The target is a glutaredoxin domain-containing protein from Methylophaga.

Target sequence: MGRLLIILGLFIGLSQLNLVQDVVNPPRDFSTLKYEPVVLYSTSWCGYCAKTRRFFERNKINYVEYDIEKSATAKREYDNLGGGGVPLVLVDRQLVRGYNPSLVVQFLDEFAAKTKQQAS

Starting binder sequence: DLEIKIMIIIAERITKMLKKIAIKNIKEMKREYERMIKKMKISKKEKRKLRRNVKRMLKKQLKRAIKKIHLIHHIMKIIILLA

Here is the predicted structure of the unmutated complex.
């Protein structure tokens, strides 16, 4: 009786792992679409930047990241886009302010739809 | 032992359920990719090529999901036998 409850508890704990979650709630895979890399303006200490990075990696979104504290060029680009806090994400020429996966996906779908395949 | 046999049967049913979910998720992703490809401003030839590439990618993704399900099943059996 107690052994069954222990095994069931371990199964429930197992179900919370990424291994099981990837089967139950699979991410999308954007690696097959053609688009210019998404740009992420960030800092190394920013929690929502880490969440954004994890979201990009989980969904295989091609991105480049610029740390605005480590690159003067990145800081100037960030300020020219209006600043206002990190993460700041650029998809095509469209801005996503803060952590907003749904808007990133919307803009990626729009961008991929406009992007022409290369010849051959 | 009866407790062990019951838990093995439950693990097998969980494994079957996970396989059904993986297949359902691949079908839904296929529909999403088709909707996206229909919106693309590219030739019919290029759309056919992209559809082939997406189909191959989804087959690989299902294969990876099945491997994960087999790993999950193996872990459940270890838990049952060690408990």
């Amino acid at each position: 009786m107690g052994r069954l409850l222990i095994i069931l508890g371990l199964f429930i704990g197992l179900s919370q792992l990424n291994l099981v979650q990837d089967v139950v709630n699979p991410p999308r895979d954007f690696s097959t679409l053609k688009y210019e890399p998404v740009v992420l303006y960030s800092t190394s200490w920013c929690g929502y930047c880490a969440k954004t990075r994890r979201f990009f990696e989980r969904n295989k979104i091609n991105y480049v990241e610029y740390d605005i504290e480590k690159s003067a060029t990145a800081k100037r680009e960030y300020d020219n886009l209006g600043g206002g806090g990190v993460p700041l994400v650029l998809v095509d020429r469209q801005l996503v302010r803060g952590y907003n996966p749904s808007l990133v996906v919307q803009f990626l779908d729009e961008f991929a739809a406009k992007t022409k395949q290369q010849a051959s | 032992d009866l407790e062990i046999k019951i838990m093995i049967i439950i693990a097998e049913r969980i494994t079957k359920m996970l396989k059904k979910i993986a297949i359902k998720n691949i079908k839904e992703m296929k529909r999403e990719y088709e909707r996206m490809i229909k919106k693309m401003k590219i030739s019919k030839k290029e759309k056919r090529k992209l559809r082939r590439n997406v189909k191959r990618m989804l087959k690989k993704q299902l294969k990876r999901a099945i491997k994960k399900i087999h790993l999950i099943h193996h872990i459940m059996k270890i838990i049952i036998l060690l408990a």

All structures and binding effects here are model predictions, and experiments might show something different.

The first step put phenylalanine in place of Asn25, in the binder's first helix, and predicted binding was reduced. Asparagine had hydrogen-bonded to the backbone of target Val23 and Val24 and rested against Pro26. A phenyl ring cannot make those bonds, which may explain why the variant could not be placed reliably. The starting design remained the reference.

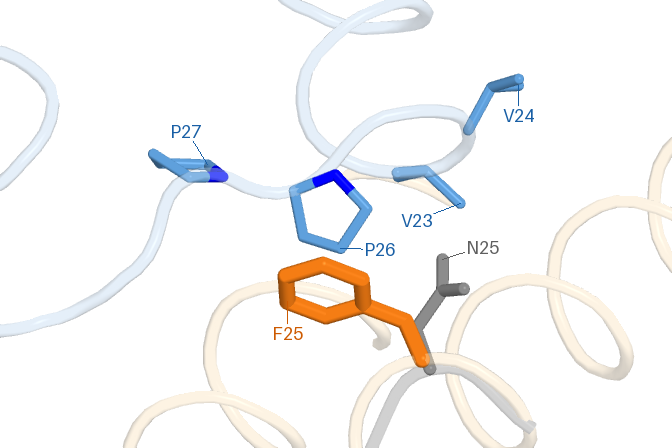
Phenylalanine (orange) in place of Asn25 (gray) near target Val23, Val24, Pro26 and Pro27 (blue), with the variant laid onto the earlier design's pose. The close-ups each come from a single predicted structure, whose polar contacts are dashed; the text counts only contacts that most of the models share.

Valine in place of Ile42, in the binder's loop, left predicted binding essentially unchanged. Isoleucine had no consistent partner, and valine only grazed target Lys116. Binder Met29 gained a contact with target Pro26, to no evident benefit, and the substitution was not kept.

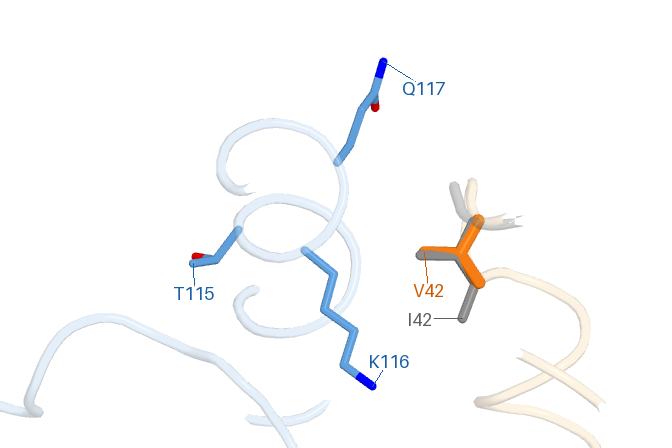
Valine in place of Ile42, with target Thr115, Lys116 and Gln117.

With leucine in place of Ile75, in the binder's second helix, the score was about level. Both side chains lay against target Leu14, suggesting that this hydrophobic contact tolerates either branching pattern. The reference retained isoleucine.

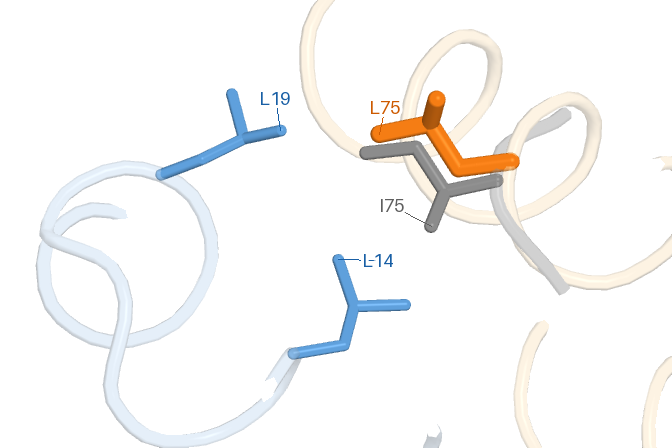
Leucine in place of Ile75 near target Leu14 and Leu19, with the old binder laid onto the new pose.

Isoleucine in place of Met36, in the first helix, improved predicted binding. Methionine had only brushed target Leu33 and Asp109, and isoleucine had no stable contact in this model. Elsewhere, binder Glu46 gained a salt bridge to target Lys116, and binder Met57 met target Ser120. The benefit may have been indirect, through better seating against the target's C-terminal end. This variant became the reference.

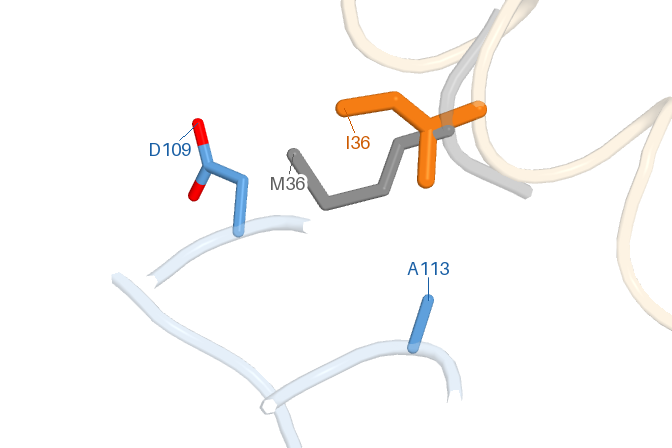
Isoleucine in place of Met36 near target Asp109 and Ala113, with the old binder laid onto the new pose.

Tryptophan in place of Leu18, also in the first helix, sharply reduced predicted binding. Leucine had nestled against target Val23, whereas the variant had no dependable binding position. The large indole ring was probably hard to accommodate, and it was discarded.

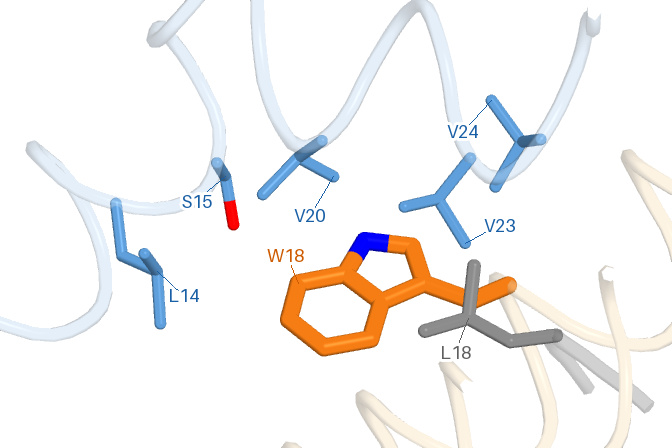
Tryptophan in place of Leu18, with target Leu14, Ser15, Val20, Val23 and Val24.

Tyrosine in place of Leu18 was inferior by the score. It leaned on target Val20 instead of Val23, while binder Glu3 lost touch with target Leu4 and the salt bridge from binder Glu46 to target Lys116 disappeared. The ring may have displaced the binder enough to disturb distant contacts, so leucine stayed.

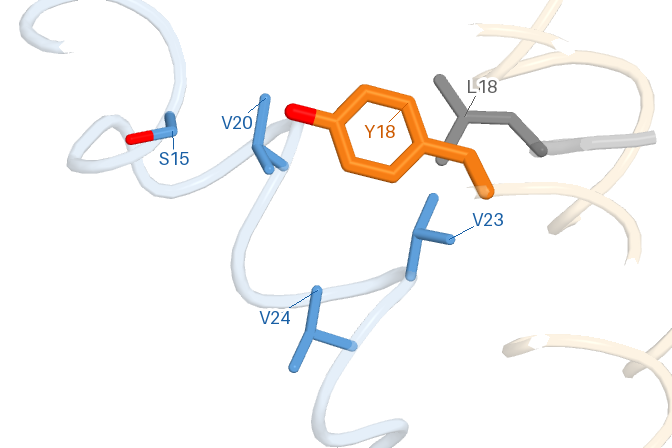
Tyrosine in place of Leu18, with target Ser15, Val20, Val23 and Val24.

Predicted binding fell steeply with tyrosine in place of Lys68, in the second helix. Lysine had done two jobs, lying along target Leu19 and Asp22 and forming a salt bridge with the aspartate. Tyrosine offers neither the charge nor the flexibility, a plausible reason why the modelled complex became uncertain. It was not adopted.

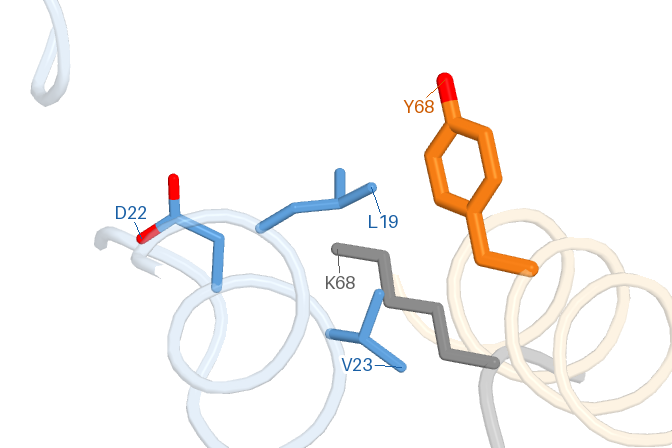
Tyrosine in place of Lys68, with target Leu19, Asp22 and Val23.

Alanine in place of Leu18 was far inferior by the score. A lone methyl group probably could not cover target Val23 as leucine had, and no trustworthy arrangement emerged. With a smaller residue and two larger ones all faring worse, the site appeared to favor a medium-sized aliphatic side chain. The reference kept Leu18.

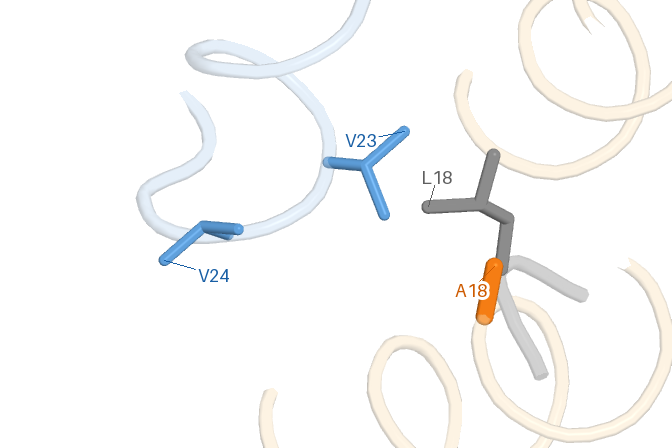
Alanine in place of Leu18, with target Val23 and Val24.

Valine in place of Ile72, in the second helix, reduced predicted binding and was set aside. It preserved isoleucine's contacts with target Leu19 and Val20 and even added Leu14, so the contacts alone did not explain the decline. The shorter side chain may have filled the space less snugly.

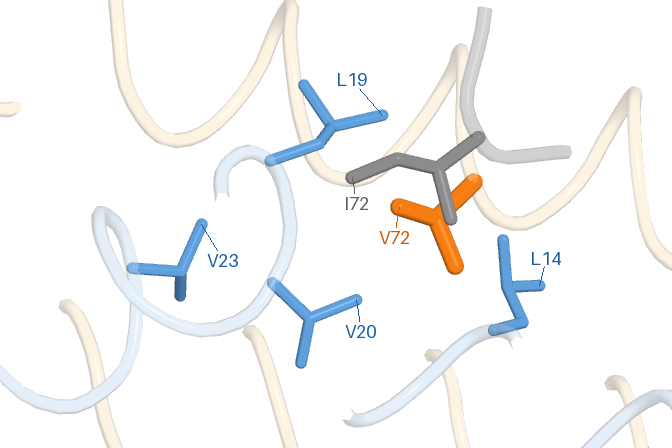
Valine in place of Ile72, with target Leu14, Leu19, Val20 and Val23.

Alanine in place of Asp1, at the binder's N-terminus, made no appreciable difference to predicted binding. The salt bridge to target Arg3 vanished, as did binder Glu3's contacts with target Met1 and Leu4 and binder Met7's with target Leu8. Meanwhile, binder Ile36 and Met40 reached target Gln106 and Asp109, respectively. Gains and losses may have cancelled, and the reference stood.

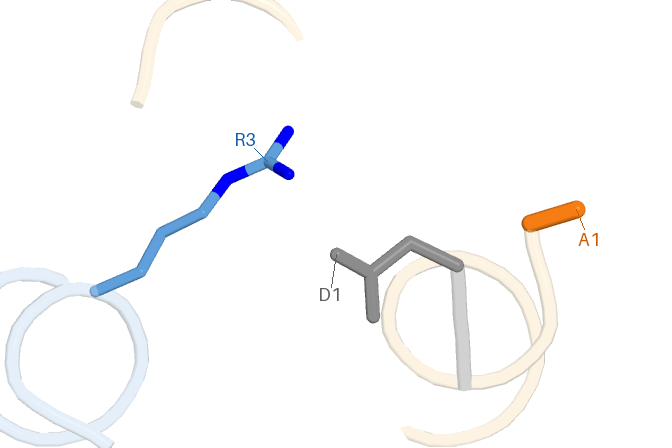
Alanine in place of Asp1, with target Arg3.

Glycine in place of Ile75 greatly reduced predicted binding and was dropped. It removed the side chain that had met target Leu14, and the binder's placement became unreliable. Since leucine had been tolerated here, the likely need was hydrophobic bulk, though glycine's tendency to destabilize helices could also have contributed.

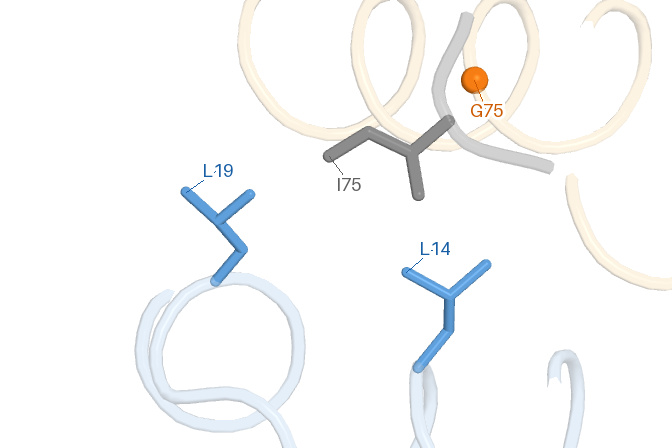
Glycine in place of Ile75, with target Leu14 and Leu19.

Glutamine in place of Tyr33, in the first helix, was superior by the score. Tyrosine had hydrogen-bonded to target Arg28, whereas glutamine bonded to target Asp109. Binder Met29 moved against Arg28, and binder Gln61 lost a hydrogen bond to the backbone of target Pro27. A flexible amide can donate a hydrogen bond to a carboxylate, and Asp109, in a helix, may have been a steadier partner than Arg28, in a loop. The new reference carried both Gln33 and Ile36.

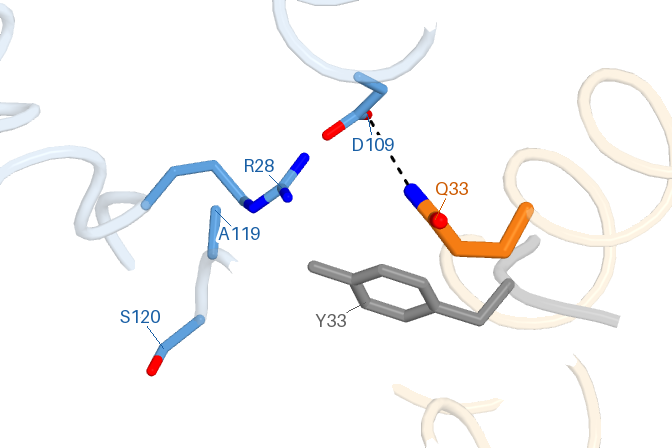
Glutamine in place of Tyr33, with target Arg28, Asp109, Ala119 and Ser120.

Valine in place of Ala65, in the second helix, reduced predicted binding. It pressed against target Val23, which alanine had only skimmed, but binder Asn25 lost its hydrogen bond to that residue's backbone. The extra bulk seemed to cost a polar contact worth more than the added packing, and alanine was retained.

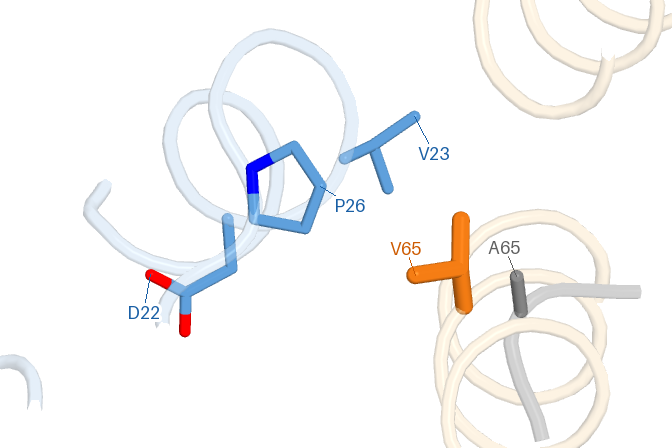
Valine in place of Ala65, with target Asp22, Val23 and Pro26.

Predicted binding improved with histidine in place of Gln61, also in the second helix. Glutamine had made only glancing contact with target Ser120, while histidine settled against it. The flat, polar ring may have offered this terminal residue a better surface, outweighing the loss of contact between binder Met29 and target Arg28. His61 joined Gln33 and Ile36 in the reference.

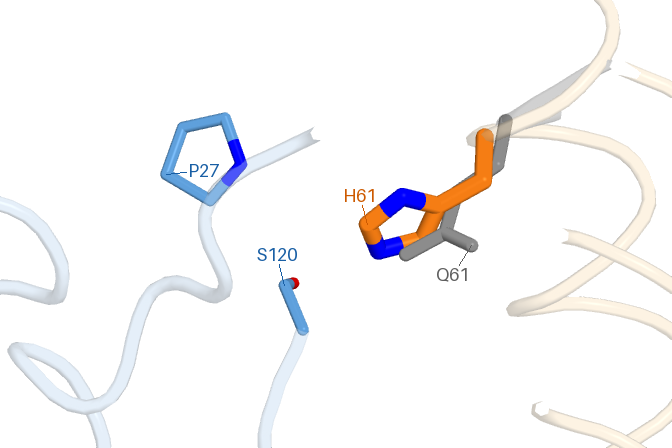
Histidine in place of Gln61, with target Pro27 and Ser120.

Asparagine in place of Ile36 was much inferior by the score. In the current reference, isoleucine lay against target Gln106, Asp109 and Glu110. With asparagine, the binder shifted and this position met target Val64 instead. Binder Gln33, Met40 and Glu46 lost their respective links to target Asp109, Ala113 and Lys116. A short polar residue probably could not hold this region in place, and isoleucine stayed.

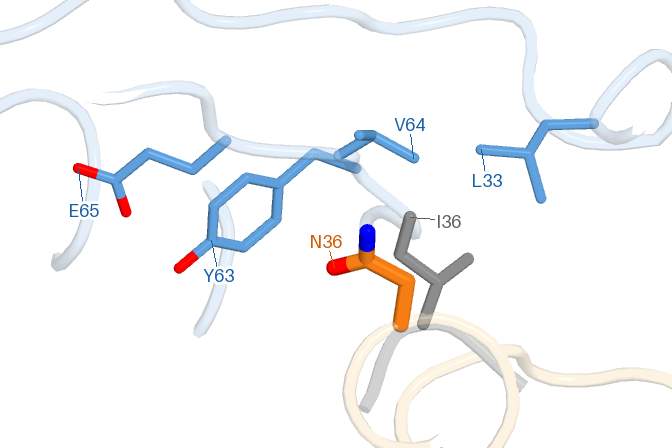
Asparagine in place of Ile36 near target Leu33, Tyr63, Val64 and Glu65, with the old binder laid onto the new pose.

Glutamine in place of Leu71, in the second helix, strongly reduced predicted binding. Leucine had sat firmly against target Leu19, which glutamine scarcely reached. A polar amide was presumably a poor partner for that hydrophobic side chain, and the substitution was rejected.

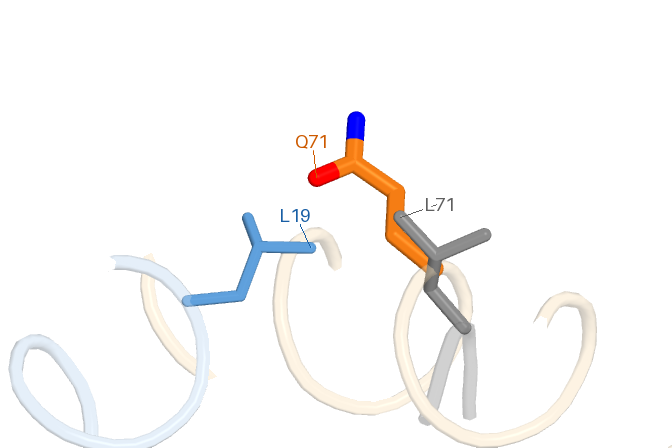
Glutamine in place of Leu71, with target Leu19.

The best design overall carried glutamine in place of Tyr33, isoleucine in place of Met36 and histidine in place of Gln61. Its predicted binding was greatly improved over the start, and its interface was modelled with confidence.

Final binder sequence: DLEIKIMIIIAERITKMLKKIAIKNIKEMKREQERIIKKMKISKKEKRKLRRNVKRMLKKHLKRAIKKIHLIHHIMKIIILLA

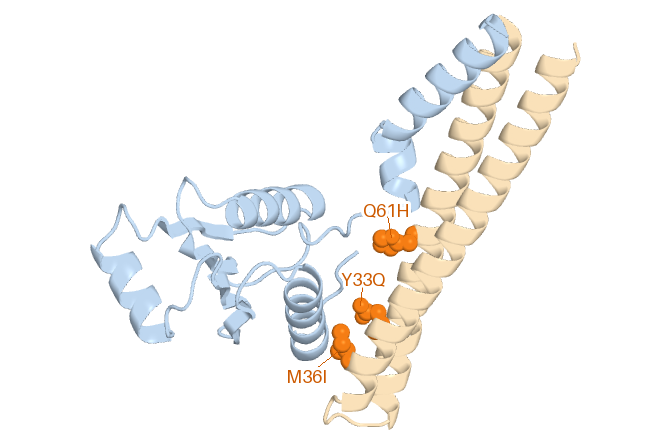
The whole final complex, with the target pale blue, the binder pale orange and the side chains that differ from the start as orange spheres.

For this target, the predictions favor hydrophobic coverage of the helical surface from Leu4 to Val23. They favor medium-sized aliphatic residues on the binder: leucine at 18 against target Val23, leucine at 71 and isoleucine at 72 against target Leu19, and isoleucine or leucine at 75 against target Leu14. Binder Met7, Ile14, Met76, Ile79 and Ile80 surrounded target Phe11, although they were never varied.

Beside that surface, the predictions favor specific polar partners: binder Asn25 for the backbone of target Val23 and Val24, and binder Lys68 for target Asp22. Toward the target's C-terminus, they favor binder Gln33 bonding to Asp109, a branched hydrophobic residue at binder position 36 against the helix from Gln106 to Glu110, and binder His61 against Ser120.

On the binder, the predictions argue against aromatic rings at 18, 25 and 68, smaller side chains at 18, 72 and 75, polar amides at 36 and 71, and extra bulk at 65.